# A helical minibinder against a fungal transcription elongation factor

The target is the transcription elongation factor 1 homolog from Basidiomycota, and the starting design is a helical minibinder of 94 residues. However plausible they look, all the structures and binding effects described here are predictions, not measurements.

Target sequence: MGKRKKSTRTPGAGRKKMPPLDTVFTCLFCHHERAVSCKIDDKARIGYLSCKICGQNFSADTDTLSQPIDVYSQWIDACEDVADNY

Starting design: SAMMTIMKIKVAAREFKRRMERVAKKEKSEDAVVRVVRDFMRALMNDSDLRPFARNLLRLEYRRAMRILRDNPDLQDAAESAFADAVERVDAAQ

The two are predicted to dock like this:
Amino acid sequence: MGKRKKSTRTPGAGRKKMPPLDTVFTCLFCHHERAVSCKIDDKARIGYLSCKICGQNFSADTDTLSQPIDVYSQWIDACEDVADNY
Amino acid sequence: SAMMTIMKIKVAAREFKRRMERVAKKEKSEDAVVRVVRDFMRALMNDSDLRPFARNLLRLEYRRAMRILRDNPDLQDAAESAFADAVERVDAAQ
């Protein structure tokens, strides 16, 4: 009988869902919110982002499962690499 | 500065990953999942350098948590609800 832990499937308790996927983000350099937009060229498998405030831009290889937020994550990682170099 | 913020993001993400992996491997408690998510949200909101990124980082770490908890569907459900609540709280504060 109870072969699983107490389920949270009841309405209200387990029904909170993540909002629709963001396509705009906070800039790592100027810190303005909703300033960075990401897009993916599916055919070229390249993701691109840019900041409309300070002009920072970035591109990286993507795959068929990549989402805009994944390009943003790649940007964070790339900025880490630059910070490690003088 | 940008360097300070990037380093803080890395530290917070590493700590979140470490704690969530321990929950997935050892504790396996819905309450532990909620606690780890809530502590992460608070760490982001209590640091003025990280606060502007809180929504973005919560969504990034949600995707990581789903992979970490992939063998624990009930924990995934608890995590989704906890992250959704955290995002709602961040949005209300901004």
């Amino acid at each position: 009988m109870g072969k699983r832990k107490k389920s949270t499937r009841t309405p209200g308790a387990g029904r909170k869902k993540m909002p629709p996927l963001d396509t705009v983000f906070t800039c790592l350099f100027c810190h303005h919110e909703r300033a960075v937009s990401c897009k993916i060229d599916d055919k070229a498998r390249i993701g691109y982002l840019s900041c409309k405030i300070c002009g920072q831009n970035f591109s990286a290889d993507t795959d068929t499962l990549s989402q805009p937020i994944d390009v943003y994550s790649q940007w964070i990682d790339a900025c880490e690499d630059v910070a490690d170099n003088y | 500065s940008a360097m300070m913020t990037i380093m803080k993001i890395k530290v917070a993400a590493r700590e979140f990953k470490r704690r969530m992996e321990r929950v997935a491997k050892k504790e396996k408690s819905e309450d532990a999942v909620v606690r780890v998510v809530r502590d992460f949200m608070r760490a982001l909101m209590n640091d003025s350098d990280l606060r502007p990124f809180a929504r973005n980082l919560l969504r990034l770490e949600y995707r990581r948590a789903m992979r970490i908890l992939r063998d624990n569907p009930d924990l995934q459900d608890a995590a989704e609800s906890a992250f959704a609540d955290a995002v709602e709280r961040v949005d209300a504060a901004q």

The binder meets the target with helices 1, 3 and 4. On helix 1, Ile6 and Lys10 lie against the target helix bearing Glu80. Helix 3 places Pro52, Phe53 and Asn56 along the target loop around Thr26, and Leu60 and Arg63 against target Ile69. Helix 4 follows the target's Lys16, Lys17 and Met18.

Each variant makes one substitution in the running best, which at first is the starting design. Substituted residues always belong to the binder, and target residues are identified as such.

## 1. Glutamate in place of Phe53

With glutamate in place of Phe53, the binder is predicted to end up binding far worse. The phenylalanine ring on helix 3 nestles against target Thr26, Cys27, Leu28 and His31. The variant cannot be placed reliably on the target, so its contacts are unknown. A likely explanation is that a carboxylate cannot replace the broad nonpolar ring and is costly to remove from water.

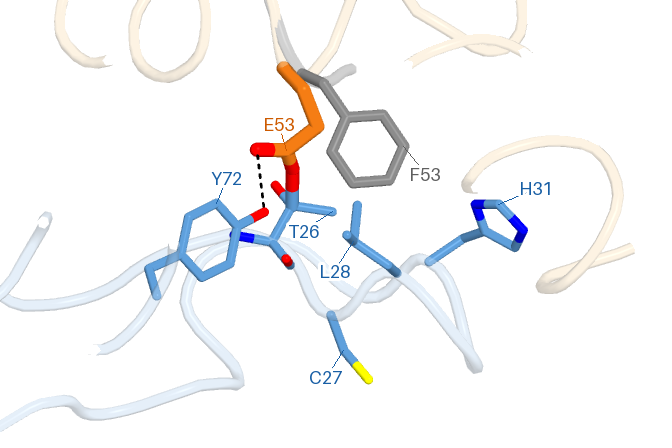
Glutamate (new, orange) in place of Phe53 (old, gray), with target Thr26, Cys27, Leu28 and His31 in blue. Only one of the repeated predictions is pictured each time, with dashes for its possible hydrogen bonds; the text follows the consensus of the predictions, so the two can differ.

## 2. Valine in place of Ala84

The variant with valine in place of Ala84 is expected to bind much as the running best does. Either side chain on helix 4 rests against target Lys16, Lys17 and Met18, so the added bulk finds no new partner. Elsewhere, Pro52 parts from target Glu33 and Leu60 from target Tyr72, at no evident cost.

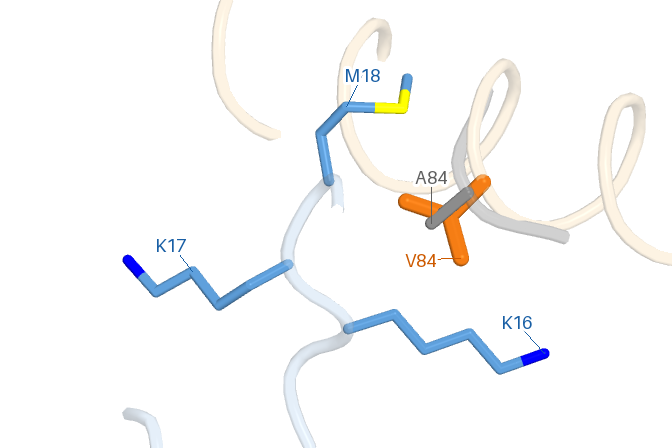
Valine in place of Ala84, with target Lys16, Lys17 and Met18.

## 3. Asparagine in place of Gln94

Versus the running best, asparagine in place of Gln94 gives about equal predicted binding. The binder's last residue only grazes target Glu33 with either amide, so shortening it probably changes little. A new hydrogen bond from Ser81 to the backbone of target Lys16 brings no clear advantage.

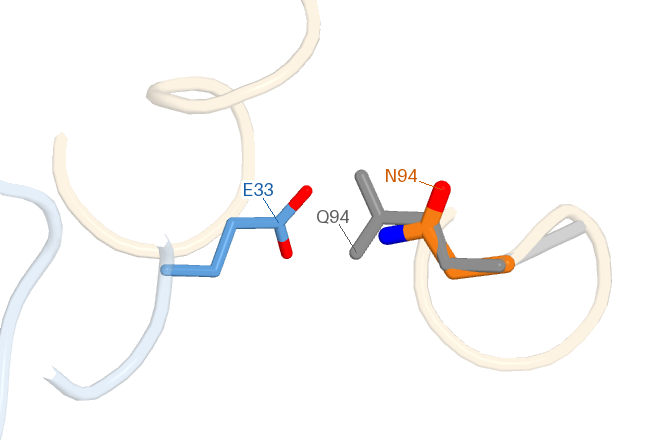
Asparagine in place of Gln94, with target Glu33.

## 4. Tryptophan in place of Ser81

As for tryptophan in place of Ser81, modelled binding ends up about as before. The serine on helix 4 makes only glancing contact with target Ala13 and Lys16, whereas the indole lies against that lysine. Covering a flexible, charged side chain may be worth little.

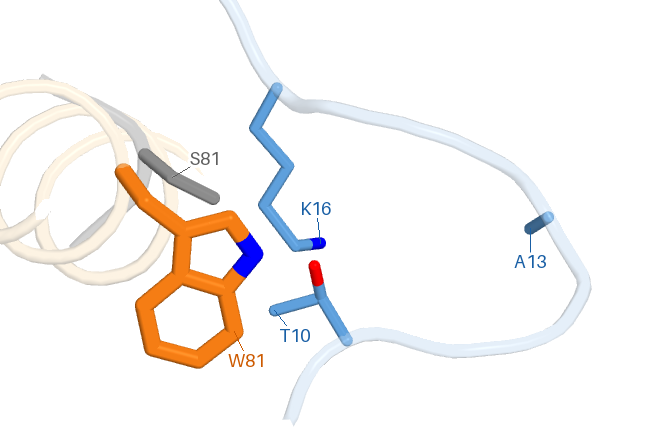
Tryptophan in place of Ser81, with target Thr10, Ala13 and Lys16.

## 5. Methionine in place of Ser81

The variant carrying methionine in place of Ser81 is predicted to match the running best. Where serine skims target Ala13 and Lys16, methionine reaches target Arg15, while Leu60 loses contact with target Tyr72. Again, nonpolar bulk beside this basic loop seems tolerated but unrewarded.

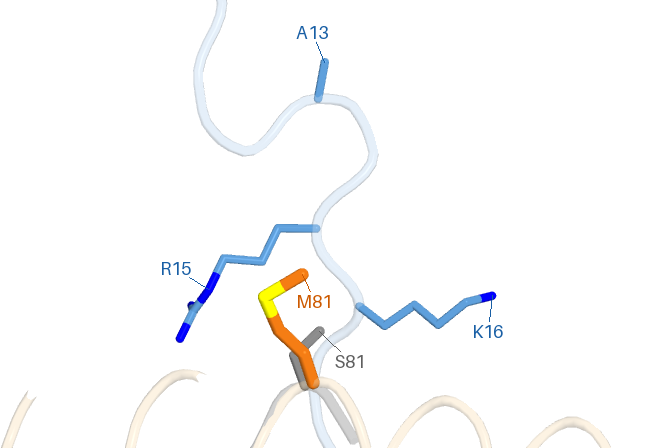
Methionine in place of Ser81, with target Ala13, Arg15 and Lys16.

## 6. Aspartate in place of Ser29

Compared with the running best, a binder with aspartate in place of Ser29 is computed to bind about equally well. Neither residue at this loop position keeps a lasting contact with the target. A salt bridge appears between binder Asp77 and target Arg15, without apparent benefit.

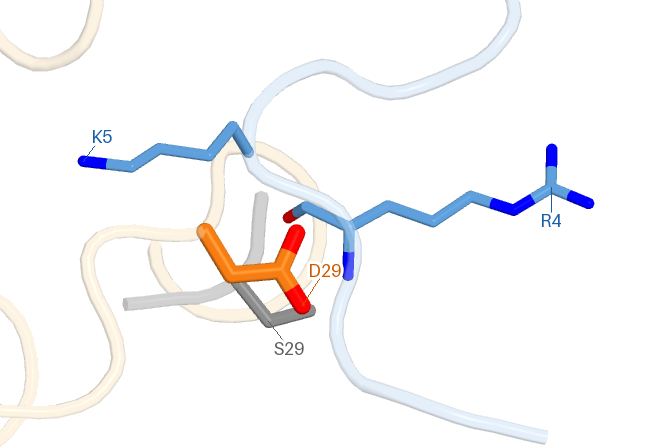
Aspartate in place of Ser29, with target Arg4 and Lys5.

## 7. Isoleucine in place of Pro52

With isoleucine in place of Pro52, the binder ends up with better predicted binding, and this variant becomes the running best. Both residues make a backbone hydrogen bond from helix 3 to target Thr26. Proline leans on target Glu33, however, while isoleucine fits against target Thr26 and His31.

Those are also partners of Phe53, so the branched side chain plausibly enlarges an existing patch of close packing. Changes farther away may contribute: Arg59 gains a salt bridge with target Asp22, and Ser81 bonds to the backbone of target Gly14 and Lys16, although Leu60 leaves target Tyr72.

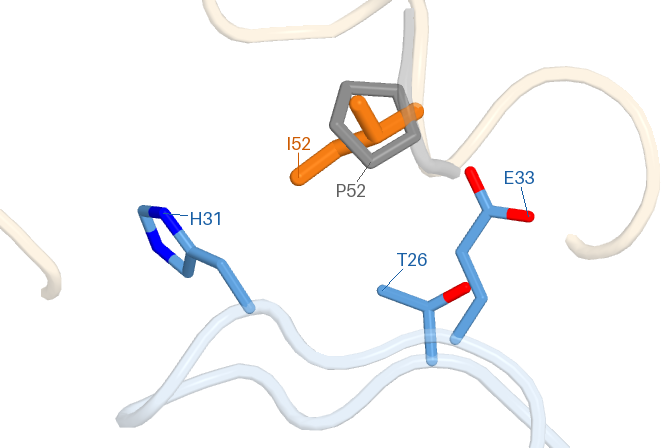
Isoleucine in place of Pro52, with target Thr26, His31 and Glu33.

## 8. Glutamine in place of Met3

The variant with glutamine in place of Met3 is expected to bind about as avidly as the running best, which now carries Ile52. Both side chains extend from helix 1 to target Ala83. They are similar in length, and this contact appears indifferent to the added polarity.

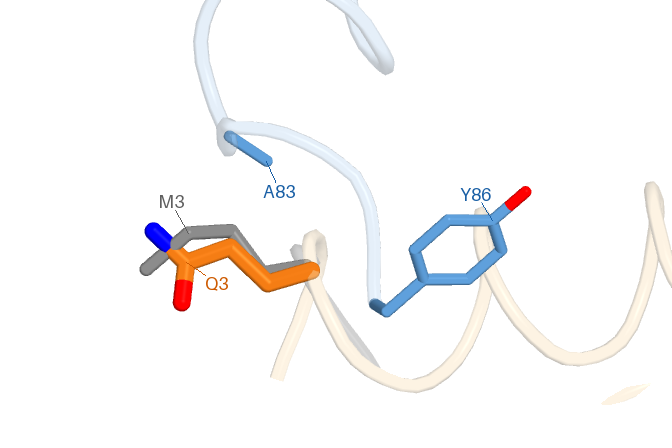
Glutamine in place of Met3, with target Ala83 and Tyr86.

## 9. Tyrosine in place of Ile6

Versus the running best, tyrosine in place of Ile6 gives far worse predicted binding. Isoleucine on helix 1 sits against target Leu28, Cys79 and Glu80. Tyrosine keeps the glutamate and hydrogen bonds to it, but trades the other partners for target Ile76. Ser81 also loses its bond to target Gly14. The long, rigid ring probably fits poorly where a compact branched group sat, and the new hydrogen bond does not compensate.

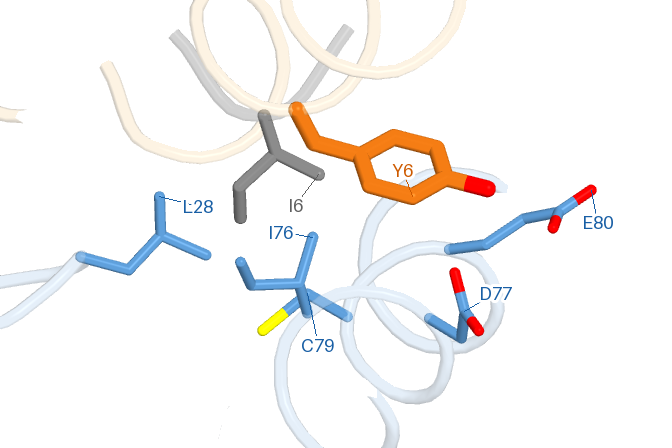
Tyrosine in place of Ile6, with target Leu28, Ile76, Cys79 and Glu80.

## 10. Tyrosine in place of Phe83

As for tyrosine in place of Phe83, computed binding stays about where it was. Phenylalanine on helix 4 presses against target Met18, which tyrosine only brushes, and Ser81 lets go of target Gly14. Other binder residues also meet that methionine, which may cushion the change.

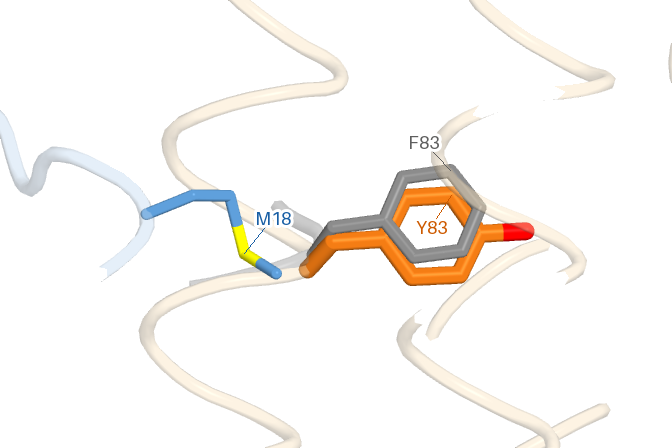
Tyrosine in place of Phe83, with target Met18.

## 11. Glutamate in place of Asp85

The variant bearing glutamate in place of Asp85 is predicted to bind much like the running best. The aspartate's salt bridge with target Lys16 gives way to simple packing on that lysine. Val87 meanwhile meets target Met18, and Ser81 loses its bond to target Gly14. This ion pair seems dispensable, as those exposed to water often are.

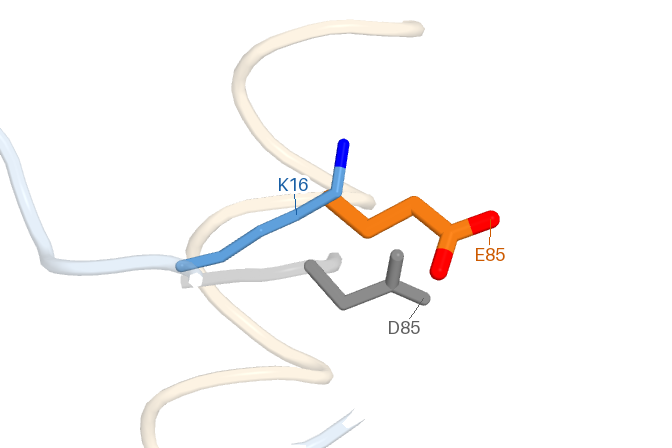
Glutamate in place of Asp85, with target Lys16.

## 12. Leucine in place of Asn56

Against the running best, a binder with leucine in place of Asn56 is expected to bind worse. Asparagine on helix 3 lies against target Phe25 and Tyr72, hydrogen bonding to that tyrosine and to both the backbone and side chain of target Thr26.

Leucine keeps the aromatic neighbours and adds target Ile69, but its side chain cannot form hydrogen bonds. Ile52 also loses its hold on target Thr26, and Ser81 its bond to target Lys16. Since leucine and asparagine are similar in shape, the missing amide is the likely cause.

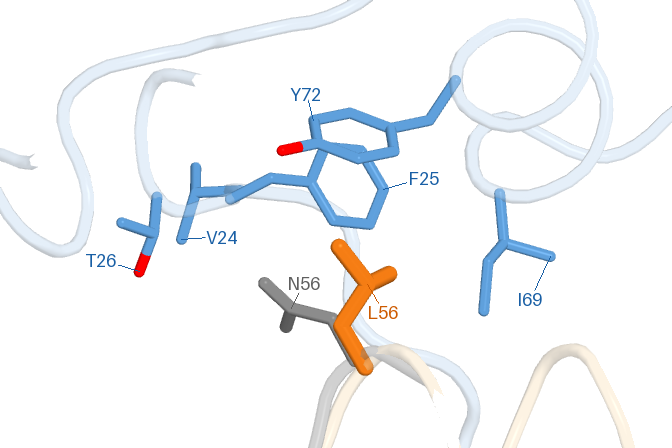
Leucine in place of Asn56, with target Phe25, Thr26, Ile69 and Tyr72.

## 13. Alanine in place of Ser81

With alanine in place of Ser81, predicted binding ends up about the same. Alanine preserves the contact with target Arg15 but gives up the hydrogen bonds to the backbone of target Gly14 and Lys16. Together with the tryptophan and methionine variants, this suggests that neither size nor a hydroxyl matters much here.

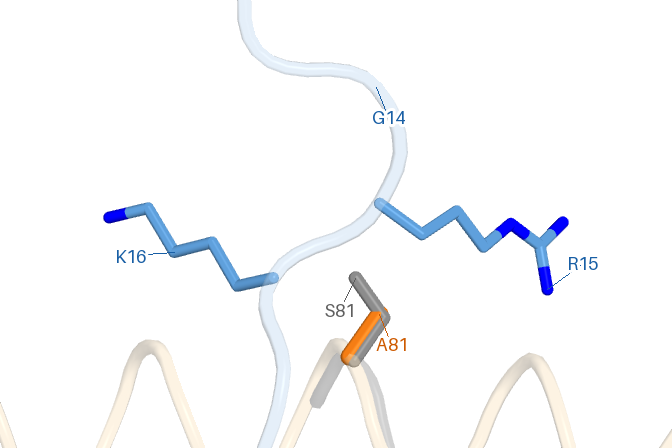
Alanine in place of Ser81, with target Gly14, Arg15 and Lys16.

## 14. Tyrosine in place of Asn56

The variant with tyrosine in place of Asn56 is predicted to bind less avidly than the running best. Tyrosine touches target Asp22, Phe25 and Thr26 and still hydrogen bonds to the threonine, but the bonds to that residue's backbone and to target Tyr72 disappear. Arg59 also withdraws from target Pro19, and Arg63 from target Ile69. A hydroxyl on a large ring apparently cannot reproduce the amide's geometry.

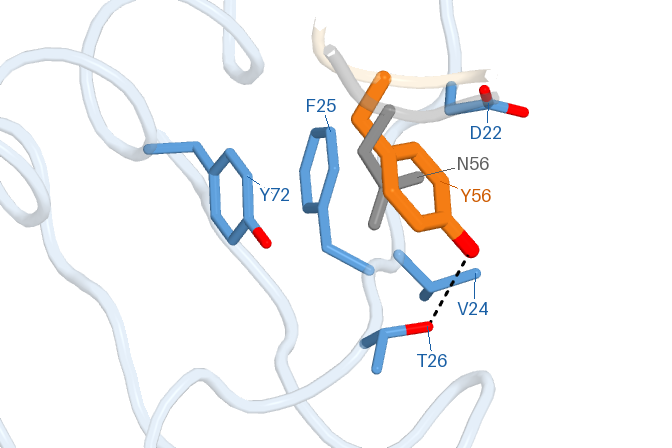
Tyrosine in place of Asn56, with target Asp22, Phe25, Thr26 and Tyr72.

## 15. Lysine in place of Arg55

Versus the running best, lysine in place of Arg55 gives roughly equal modelled binding. Arginine on helix 3 forms a salt bridge with target Asp22, whereas lysine finds no stable partner. Arg59 also loses packing on target Met18 and Pro19. Gains elsewhere may offset this, as Leu60 returns to target Tyr72 and binder Glu80 and Val87 settle against target Met18.

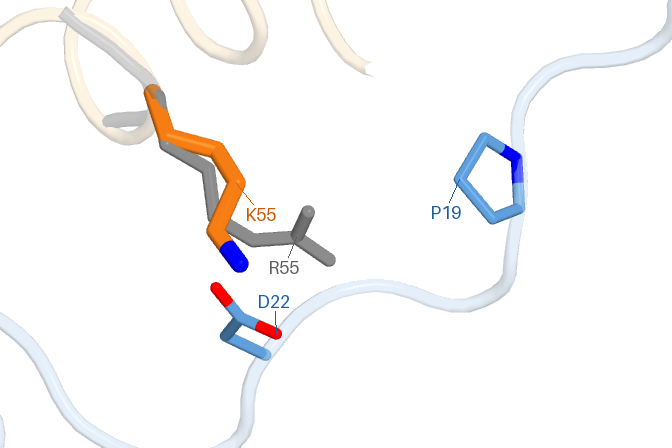
Lysine in place of Arg55, with target Pro19 and Asp22.

## 16. Glutamate in place of Leu57

As for glutamate in place of Leu57, the binder is computed to end up binding far worse. Direct contacts explain little, since leucine scarcely reaches target Ile76 and glutamate only skirts target Tyr72 and Ile76. The adjacent Asn56, however, loses its hydrogen bonds to target Thr26. A charge in these nonpolar surroundings may disturb the seating of helix 3 or the binder's own packing.

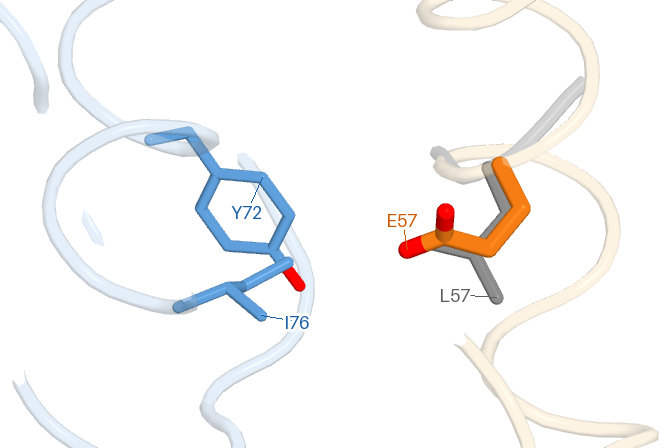
Glutamate in place of Leu57, with target Tyr72 and Ile76.

## 17. Phenylalanine in place of Asn56

The variant carrying phenylalanine in place of Asn56 is expected to bind less tightly than the running best. The ring retains target Phe25 and Tyr72 as neighbours but supplies none of the amide's hydrogen bonds, which probably accounts for the decline. More distant contacts lapse too, including those of Arg63 with target Gln67 and binder Glu80 with the backbone of target Met18.

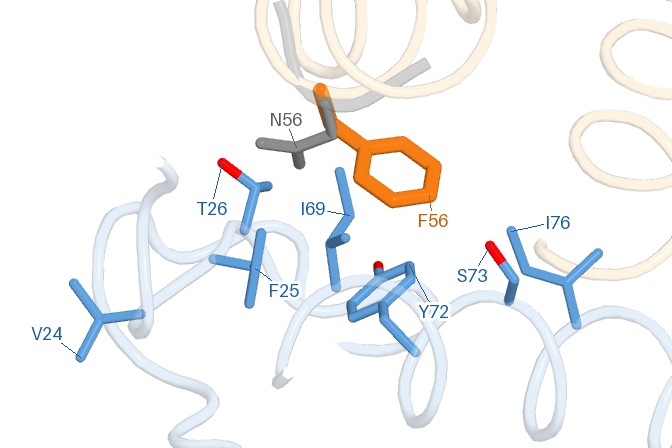
Phenylalanine in place of Asn56, with target Phe25, Thr26 and Tyr72.

## 18. Methionine in place of Asn56

Relative to the running best, methionine in place of Asn56 gives far worse predicted binding. Methionine lies against target Phe25, Thr26 and Tyr72 without hydrogen bonding, and Ile52 loses its backbone bond to the threonine. Loss of the amide again fits the result, though the contacts do not show why methionine fares worse than the other replacements.

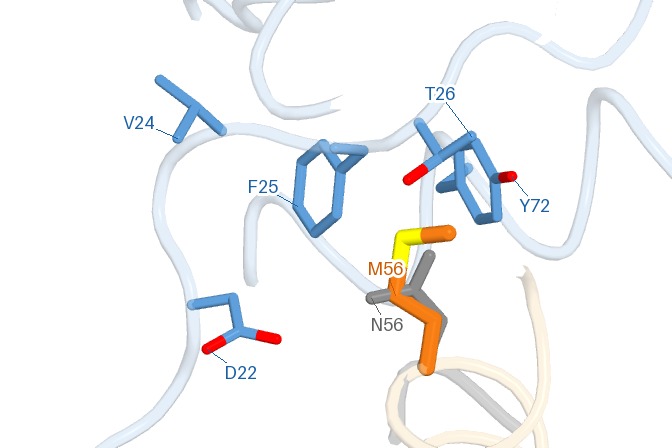
Methionine in place of Asn56, with target Phe25, Thr26 and Tyr72.

## 19. Glutamine in place of Arg59

With glutamine in place of Arg59, the binder is predicted to end up binding better, and the substitution is kept. Arginine on helix 3 stretches along target Met18, Pro19 and Asp22, forming a salt bridge with the aspartate and bonding to the backbone of target Pro19 and Pro20. Glutamine instead sits against target Leu21 and Asp22 and hydrogen bonds to the aspartate's backbone and side chain.

A shorter group that can both donate and accept hydrogen bonds may suit this loop better. Surrounding shifts could also matter: binder Glu30 gains a salt bridge with target Arg15, and Arg63 moves from target Ile69 to target Leu21.

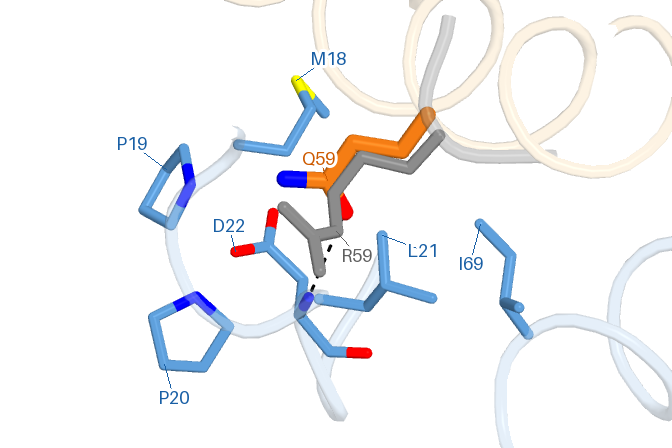
Glutamine in place of Arg59, with target Met18, Pro19, Pro20, Leu21 and Asp22.

## What this target wants from a binder

The best design overall carries isoleucine in place of Pro52 and glutamine in place of Arg59. It is predicted to bind far better than the starting design, and its interface is modelled with confidence.

Final design: SAMMTIMKIKVAAREFKRRMERVAKKEKSEDAVVRVVRDFMRALMNDSDLRIFARNLLQLEYRRAMRILRDNPDLQDAAESAFADAVERVDAAQ

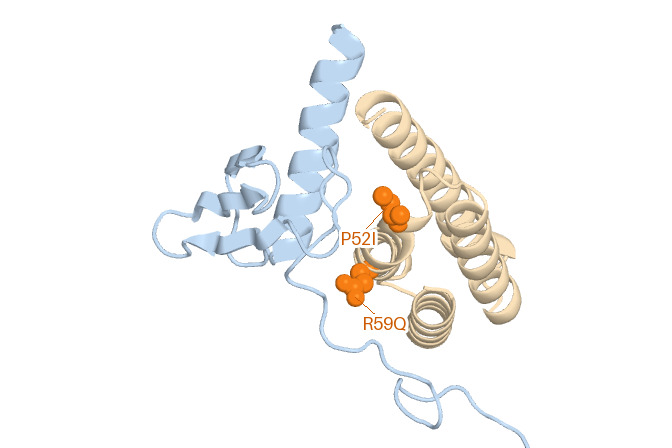
The whole final complex, with the target in pale blue, the binder in pale orange and the side chains of binder Ile52 and Gln59 as orange spheres.

The predictions favor an interface centred on helix 3, with nonpolar packing beside well-placed amides. A branched hydrophobic residue at position 52 and phenylalanine at 53 cover the target loop around Thr26 and His31. Asparagine at 56 links target Thr26 and Tyr72, and glutamine at 59 engages target Asp22. In support, the predictions prefer nonpolar leucine at 57 and compact isoleucine at position 6 of helix 1.

They disfavor negative charge at 53 or 57, a bulky tyrosine at 6, and hydrophobic or aromatic replacements for the amide at 56. The substitutions tried on helix 4 and at positions 3, 29, 55 and 94 leave predicted binding about the same, even where a salt bridge or hydrogen bond comes or goes. In these models, a close fit to the target loop from Leu21 to His31 and the neighbouring target helix matters more than extra contacts with the target's basic amino-terminal stretch.